Designing a nanobody against a Rhodobacterales carrier domain-containing protein

The target is a carrier domain-containing protein from Rhodobacterales: MPENTVSDQAMRAFLRSSVARIAKRPVEEIDDETPIQDYGLTSLEVVILSGSLEDEFGLEIDPALVFEFRTIDLVCERLAGDRG

The starting nanobody, numbered sequentially like the target, is: DVQLVESGGGLVQPGGSLRLSCAASGRTSNTYMFGWFRQAPGKAREFVVAIRESGRILDAVSLEGRFTISRDNAKNTVYLQINSLRPEDTAVYYCASVTLRSPYYGSPDDFDEYWGQGTLVTVSS

Folding the sequences together gives this model.
């Protein structure tokens, strides 16, 4: 399938928007270097976030990666490495 | 509202197996996801495994596939099979569920979460 160019920018934008929506914050307050759980997400909300990322980009994602890597920046870097 | 009741915990020996049950009742028709979490003494609660309404399973790679979730829709019951038990698996195991507030959107950011009270698994010789 010609996935073409799902860019890191698209993935980061999706994650910022999703974190903002779950945390009930303006998307402008979400930055890629702040731990996601510092915005107040529960452990269950983190699992939900990982599932929504899978659905959006057609990926297979281990929710433990989101817990371990913690930030949008690091999660996206790890997922780019795991897509290969 | 959804009510979750875990059962099946107990004392088991290392290398053994155990099957936990989570009986769901109430308004379960819009359940998006069931999951299992655990909390060992003195530690933060940890994700174990989840099953989506589609049947898709999300599992923690660090647990090496020793934990298997399954669902019996007719009984509104979710199971956790734990194999090759180790002392570090000693924890209170919690069942959780997510219900979407809007079935037309499929977005997990509009949801209600429900938790059981937990069932204790102790692994020691």
């Amino acid at each position: 399938m010609p996935e073409n160019t799902v860019s890191d920018q698209a993935m980061r934008a999706f994650l910022r928007s999703s974190v903002a929506r779950i945390a009930k914050r303006p998307v402008e307050e979400i930055d890629d270097e702040t731990p996601i759980q510092d915005y107040g997400l529960t452990s269950l909300e983190v699992v939900i976030l990982s599932g929504s990322l899978e659905d959006e980009f057609g990926l297979e994602i281990d929710p433990a990666l989101v817990f371990e890597f913690r930030t949008i920046d690091l999660v996206c870097e790890r997922l780019a490495g795991d897509r290969g | 509202d959804v009510q979750l009741v875990e059962s099946g915990g107990g004392l088991v020996q290392p290398g053994g197996s155990l099957r936990l049950s989570c009986a769901a009742s109430g308004r379960t028709s819009n359940t998006y996801m069931f999951g299992w979490f655990r909390q060992a003494p003195g530690k933060a609660r940890e994700f174990v495994v989840a099953i989506r309404e589609s049947g898709r399973i999300l599992d923690a790679v660090s647990l090496e596939g020793r934990f298997t979730i399954s669902r019996d829709n007719a009984k509104n019951t979710v199971y956790l099979q734990i194999n090759s038990l180790r002392p570090e698996d000693t924890a209170v195991y919690y069942c959780a569920s997510v219900t979407l507030r809007s079935p037309y959107y499929g977005s997990p950011d509009d949801f209600d979460e429900y938790w059981g009270q937990g069932t204790l698994v102790t692994v020691s010789s």

All structures and outcomes here are computed predictions, not laboratory measurements.

1. E113L comes out behind the starting design in the prediction. In the binder's CDR3, Glu113 hydrogen-bonds to target Thr42 and rests against Leu44, though it lies near the like charge of Glu45. Leucine removes that charge but cannot make the hydrogen bond. This candidate has no reliable pose, so any cost from the missing bond is an inference.

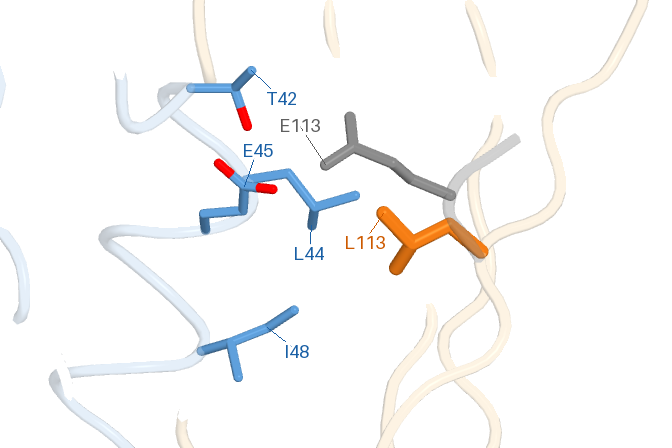
E113L beside target Thr42, Leu44, Glu45 and Ile48, with the old side chain gray, the new one orange and target residues blue. Each close-up shows one of several predicted models, with close polar atoms joined by dashes; some don't hold up in repeat predictions, and the text doesn't count them.

2. With L58Q, predicted affinity rises. Leu58 in CDR2 lies against target Pro63; glutamine keeps that contact and adds a hydrogen bond to target Ser50, which probably helps. Elsewhere, binder Arg52 gains bonds to target Glu54 and the Gly51 backbone, binder Pro108 shifts from Ile48 to Ile22, and binder Asp109 loses its salt bridge to Arg21. This candidate becomes the current lead.

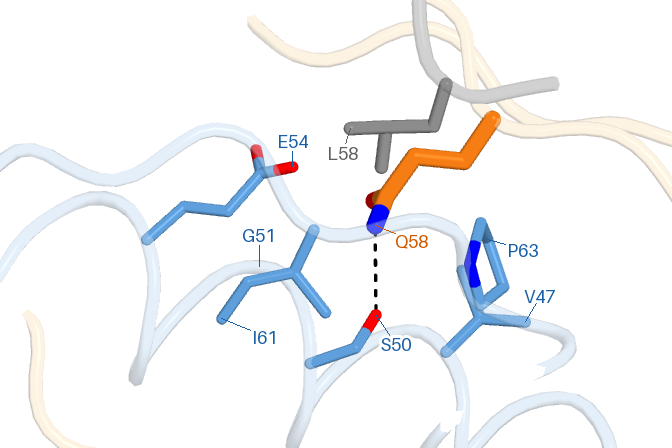
L58Q with target Val47, Ser50, Gly51, Glu54, Ile61 and Pro63.

3. R52L scores far below the current lead. Arg52 in CDR2 forms salt bridges with target Glu54 and Asp55 and hydrogen-bonds to the Gly51 backbone. Leucine can do none of this, and the binder cannot be placed with confidence. The acidic patch appears to need a positive partner here.

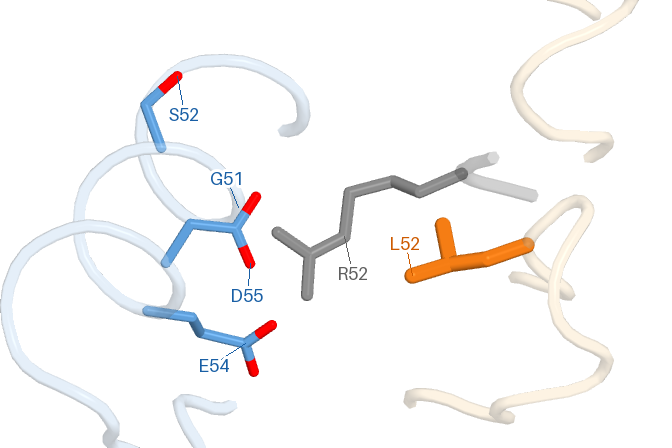
R52L with target Gly51, Ser52, Glu54 and Asp55.

4. Y32R + R52L is expected to reduce affinity sharply. Tyr32 in CDR1 only grazes target Asp55, while binder Arg52 pairs with both Glu54 and Asp55. An arginine at 32 evidently does not make up for the one removed, and the pose is uncertain. Since R52L alone fares very poorly too, little can be said about Y32R itself.

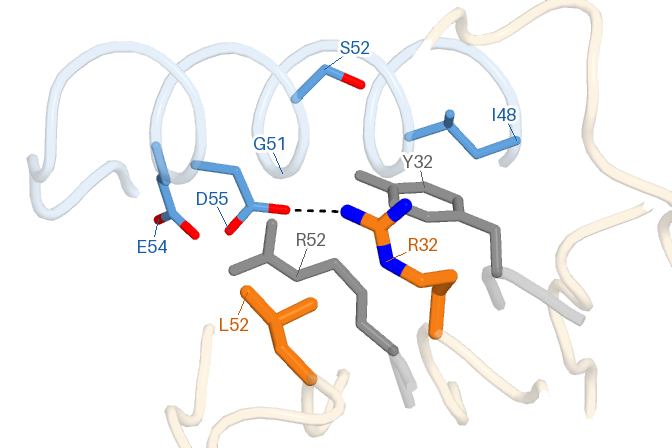
Y32R + R52L with target Ile48, Gly51, Ser52, Glu54 and Asp55.

5. Under Y32D, the modelled interaction gets weaker. The replacement trades an aromatic ring at the edge of target Asp55 for a short acidic side chain. Charge repulsion and loss of the ring are both possible causes, but there is no dependable pose to separate them.

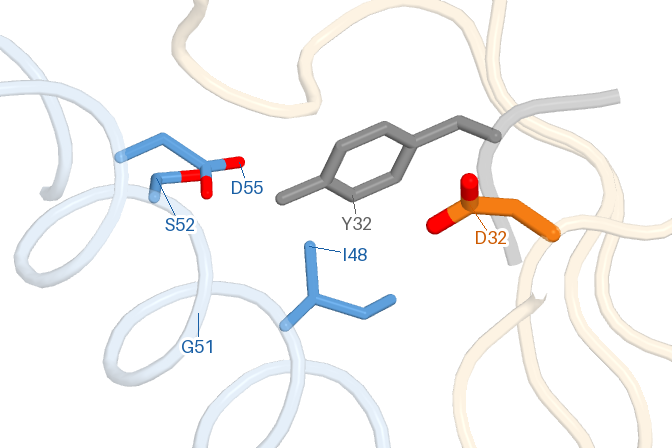
Y32D with target Ile48, Gly51, Ser52 and Asp55.

6. A50F + E113V comes out behind in the prediction. Ala50 in CDR2 just brushes target Val47, and phenylalanine may be too bulky there. Valine at binder position 113 removes the charge near target Glu45, as leucine did without benefit. The binding mode is unresolved, and neither replacement can be blamed individually.

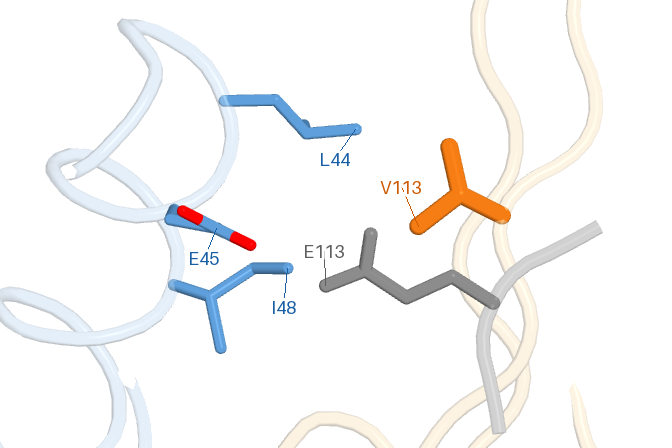
E113V, one of the paired replacements, with target Leu44, Glu45 and Ile48.

7. Predicted affinity falls with A50E. A longer, charged side chain replaces the binder's alanine beside the hydrophobic target Val47. Crowding or burial of the charge could be responsible, though the predicted placement is too uncertain to show either.

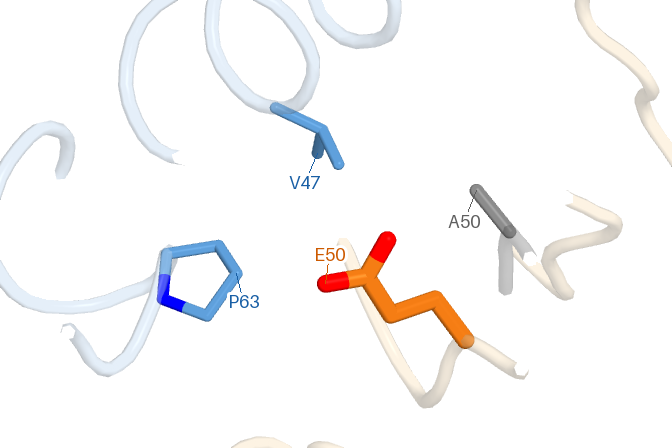
A50E with target Val47 and Pro63.

8. Y32N scores below the current lead, and its pose is unreliable. Asparagine is neutral, so repulsion from target Asp55 cannot account for both this result and that of Y32D. The common feature is loss of the binder's tyrosine ring, which may support CDR1 or the interface more than its faint target contact suggests.

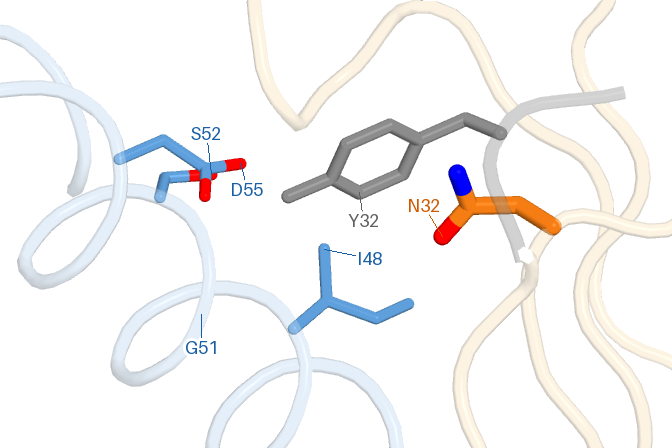
Y32N with target Ile48, Gly51, Ser52 and Asp55.

9. P108T leaves predicted affinity about level. Pro108 in CDR3 sits against target Ile22, whereas threonine makes no consistent contact. Binder Phe111 picks up Ile22, and binder Asp110 forms a salt bridge with target Lys24, perhaps offsetting the loss. The current lead keeps its proline.

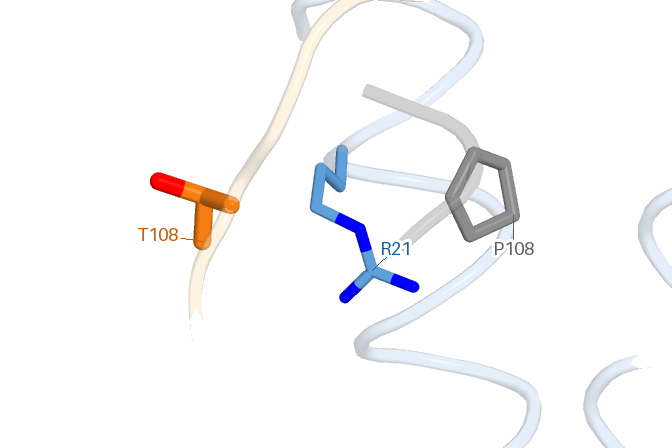
P108T near target Arg21, with the old binder laid onto the new pose.

10. V98A is expected to enhance affinity greatly. Val98 in CDR3 presses on target Ile48, while alanine only skims Leu44 and Ile48, so direct contact does not explain the gain. The smaller residue may let the loop settle differently: binder Asp109 regains its salt bridge to target Arg21, and binder Glu113 packs against Thr42. Less favorably, binder Pro108 and Trp115 lose contacts, and binder Arg101 approaches the like charge of target Lys24. V98A joins L58Q in the current lead.

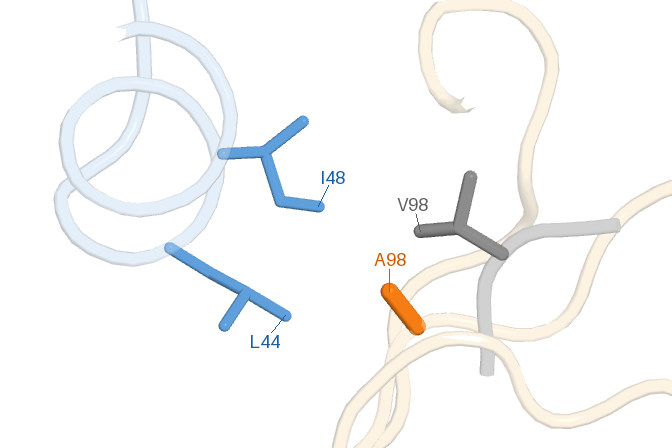
V98A with target Leu44 and Ile48.

11. With E113I, the modelled interaction gets weaker. The binder's glutamate hydrogen-bonds to target Thr42 and lies against Thr42 and Leu44. Isoleucine touches Leu44 and Glu45 but gives up Thr42, and binder Ala96 loses contact with Leu44. As with leucine, an aliphatic side chain seems to offer too little in return for the hydrogen bond.

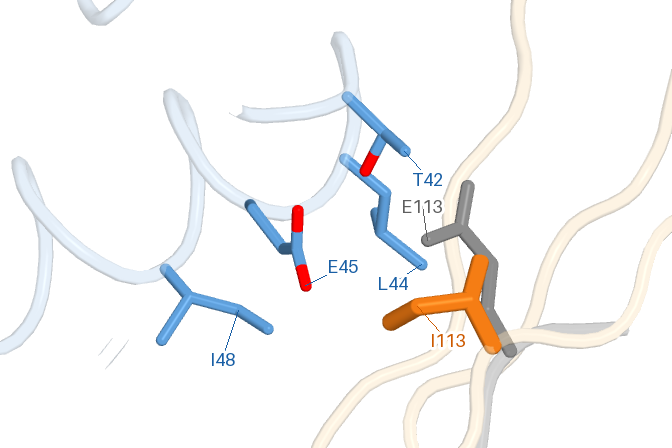
E113I with target Thr42, Leu44, Glu45 and Ile48.

12. A50S + D59R comes out ahead in the prediction. Both CDR2 positions remain marginal contacts, 50 with target Val47 and 59 with target Asp62 and Pro63. Nearby, binder Arg56 gains a salt bridge to target Asp55 and a hydrogen bond to the target Leu59 backbone. Binder Met33 reaches Leu44, while binder Arg52 loses its bond to Gly51. Reversing a negative charge near Asp62 could help, but neither replacement is tested alone. Both enter the current lead.

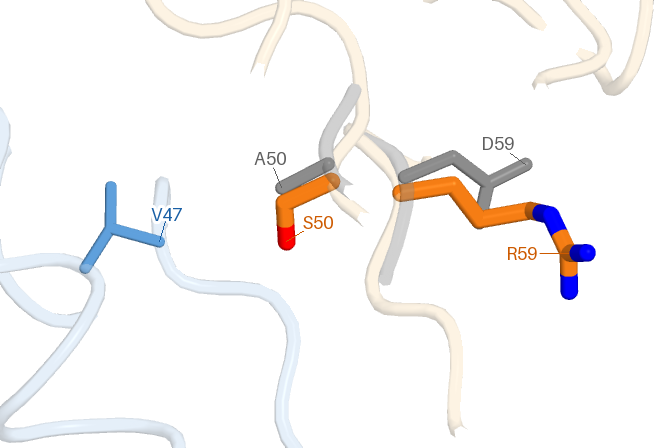
A50S + D59R, with target Val47 drawn.

13. R59K scores about the same as the current lead. Like arginine, the binder's lysine lies only at the fringe of target Asp62 and Pro63. If this position contributes, it probably does so through general charge and not through a specific bond. Arg59 stays.

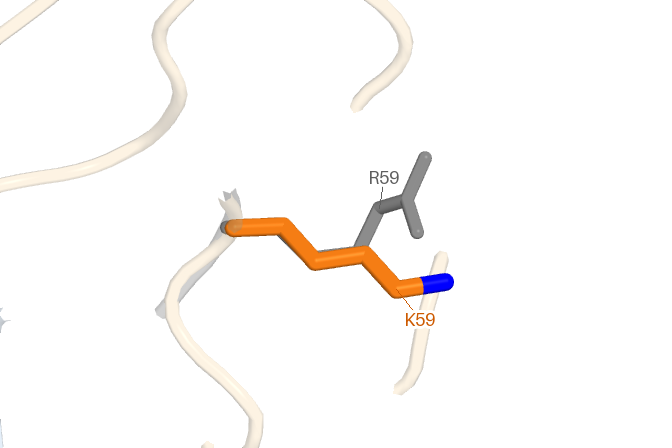
R59K, with no target residue close enough to be drawn.

14. Predicted affinity is essentially unchanged by E113F. Phenylalanine forfeits the hydrogen bond to target Thr42 but spreads across Leu44, Glu45 and Ile48. Binder Tyr32 gains contact with Ile48 and Trp115 with Leu44, while Met33 leaves Val47. The ring's broader packing may repay the lost bond where leucine and isoleucine do not. The current lead retains Glu113.

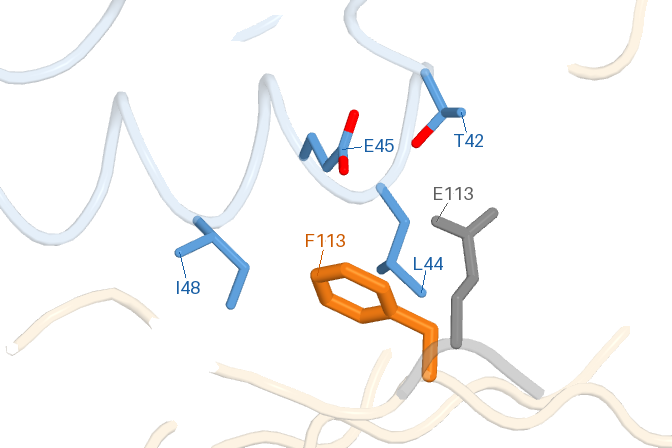
E113F with target Thr42, Leu44, Glu45 and Ile48.

15. M33I makes the modelled interaction stronger. Met33 in CDR1 touches target Leu44, Val47 and Ile48; isoleucine keeps Leu44 and Ile48. Binder Tyr32 now also rests on Ile48, while binder Arg56 loses its bond to the target Leu59 backbone. A stiffer, branched side chain may fit this hydrophobic helix face better despite its shorter reach. The replacement is carried forward.

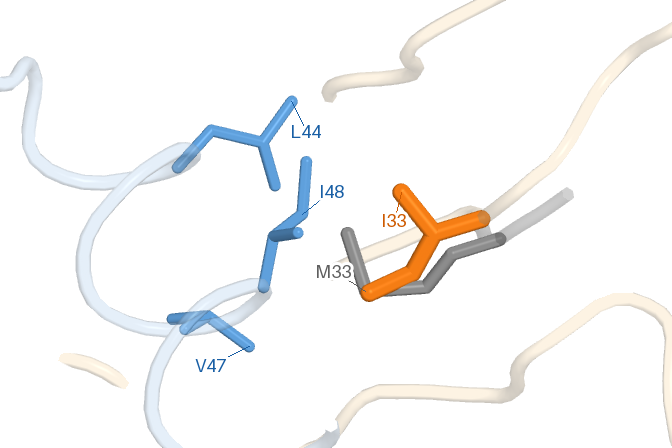
M33I with target Leu44, Val47 and Ile48.

16. S50G + F111L comes out far behind in the prediction. Glycine loses binder Ser50's light touch on target Val47, while leucine at 111 in CDR3 still meets target Ile48. Binder Phe47 loses target Phe67, and binder Gln58 lets go of Glu54 while gaining a hydrogen bond to the Val47 backbone. Two smaller side chains may unsettle the interface, but their effects cannot be separated.

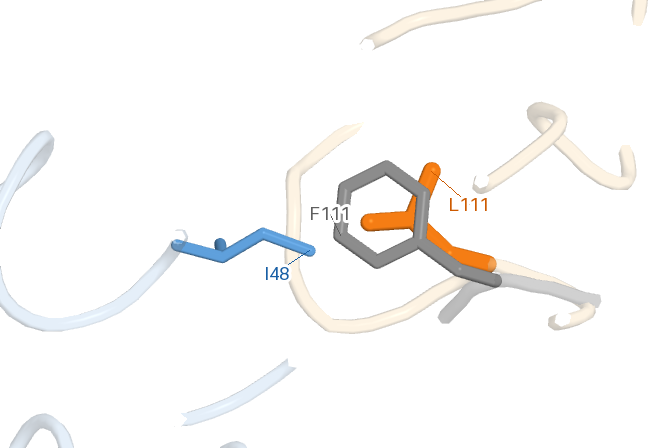
F111L, one of the paired replacements, with target Ile48.

17. Predicted affinity falls steeply with I33R + R52N, and no trustworthy pose emerges. Arginine puts a charge where binder Ile33 meets target Leu44 and Ile48. Asparagine cannot reproduce binder Arg52's salt bridges to target Glu54 and Asp55. The result agrees with R52L, although either replacement could contribute.

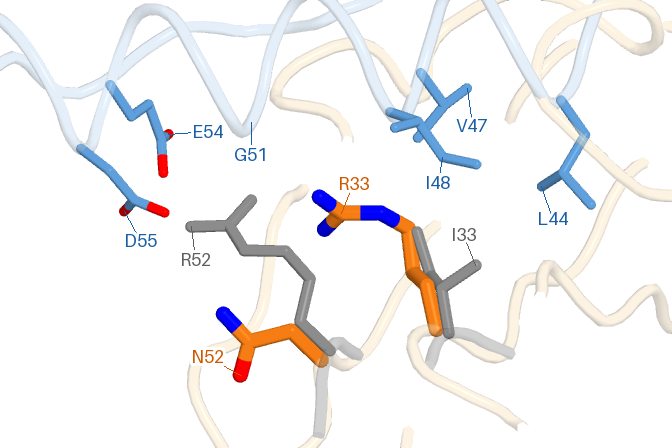
I33R + R52N laid onto the earlier design's pose, with target Leu44, Val47, Ile48, Gly51, Glu54 and Asp55.

The best design overall is candidate 15, carrying M33I + A50S + L58Q + D59R + V98A. It has a confidently modelled interface and comes out far ahead of the start in the prediction. Its sequence is: DVQLVESGGGLVQPGGSLRLSCAASGRTSNTYIFGWFRQAPGKAREFVVSIRESGRIQRAVSLEGRFTISRDNAKNTVYLQINSLRPEDTAVYYCASATLRSPYYGSPDDFDEYWGQGTLVTVSS

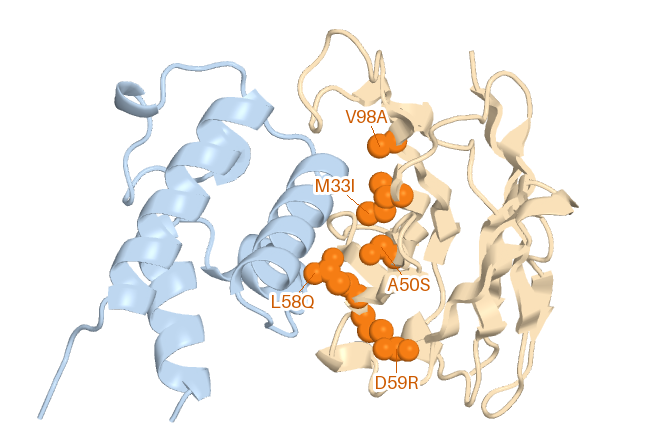
The final complex, with the target pale blue, the binder pale orange and side chains that differ from the start as orange spheres.

The predictions favor hydrophobic cover for the target's Leu44, Val47 and Ile48, supplied by binder Tyr32, Ile33, Phe37, Ala96 and Phe111, with binder Phe47 extending to target Pro63 and Phe67. Tighter direct contact is not always favored: alanine scores far above valine at binder position 98.

Around this core, the predictions favor complementary polar groups. Binder Arg52 and Arg56 meet the target's acidic Glu54 and Asp55, and binder Gln58 hydrogen-bonds to target Ser50, Glu54 and the Ile61 backbone. Binder Asp109 and Asp110 pair with target Arg21 and Lys24. At binder position 113, glutamate bonded to target Thr42 and a broadly packed phenylalanine do about equally well, as do arginine and lysine at 59.

The predictions argue most clearly against removing binder Arg52. They also disfavor small polar residues at 32, glutamate at 50, and leucine or isoleucine at 113. Phenylalanine or glycine at 50, arginine at 33 and leucine at 111 warrant caution, though each appears only alongside another replacement.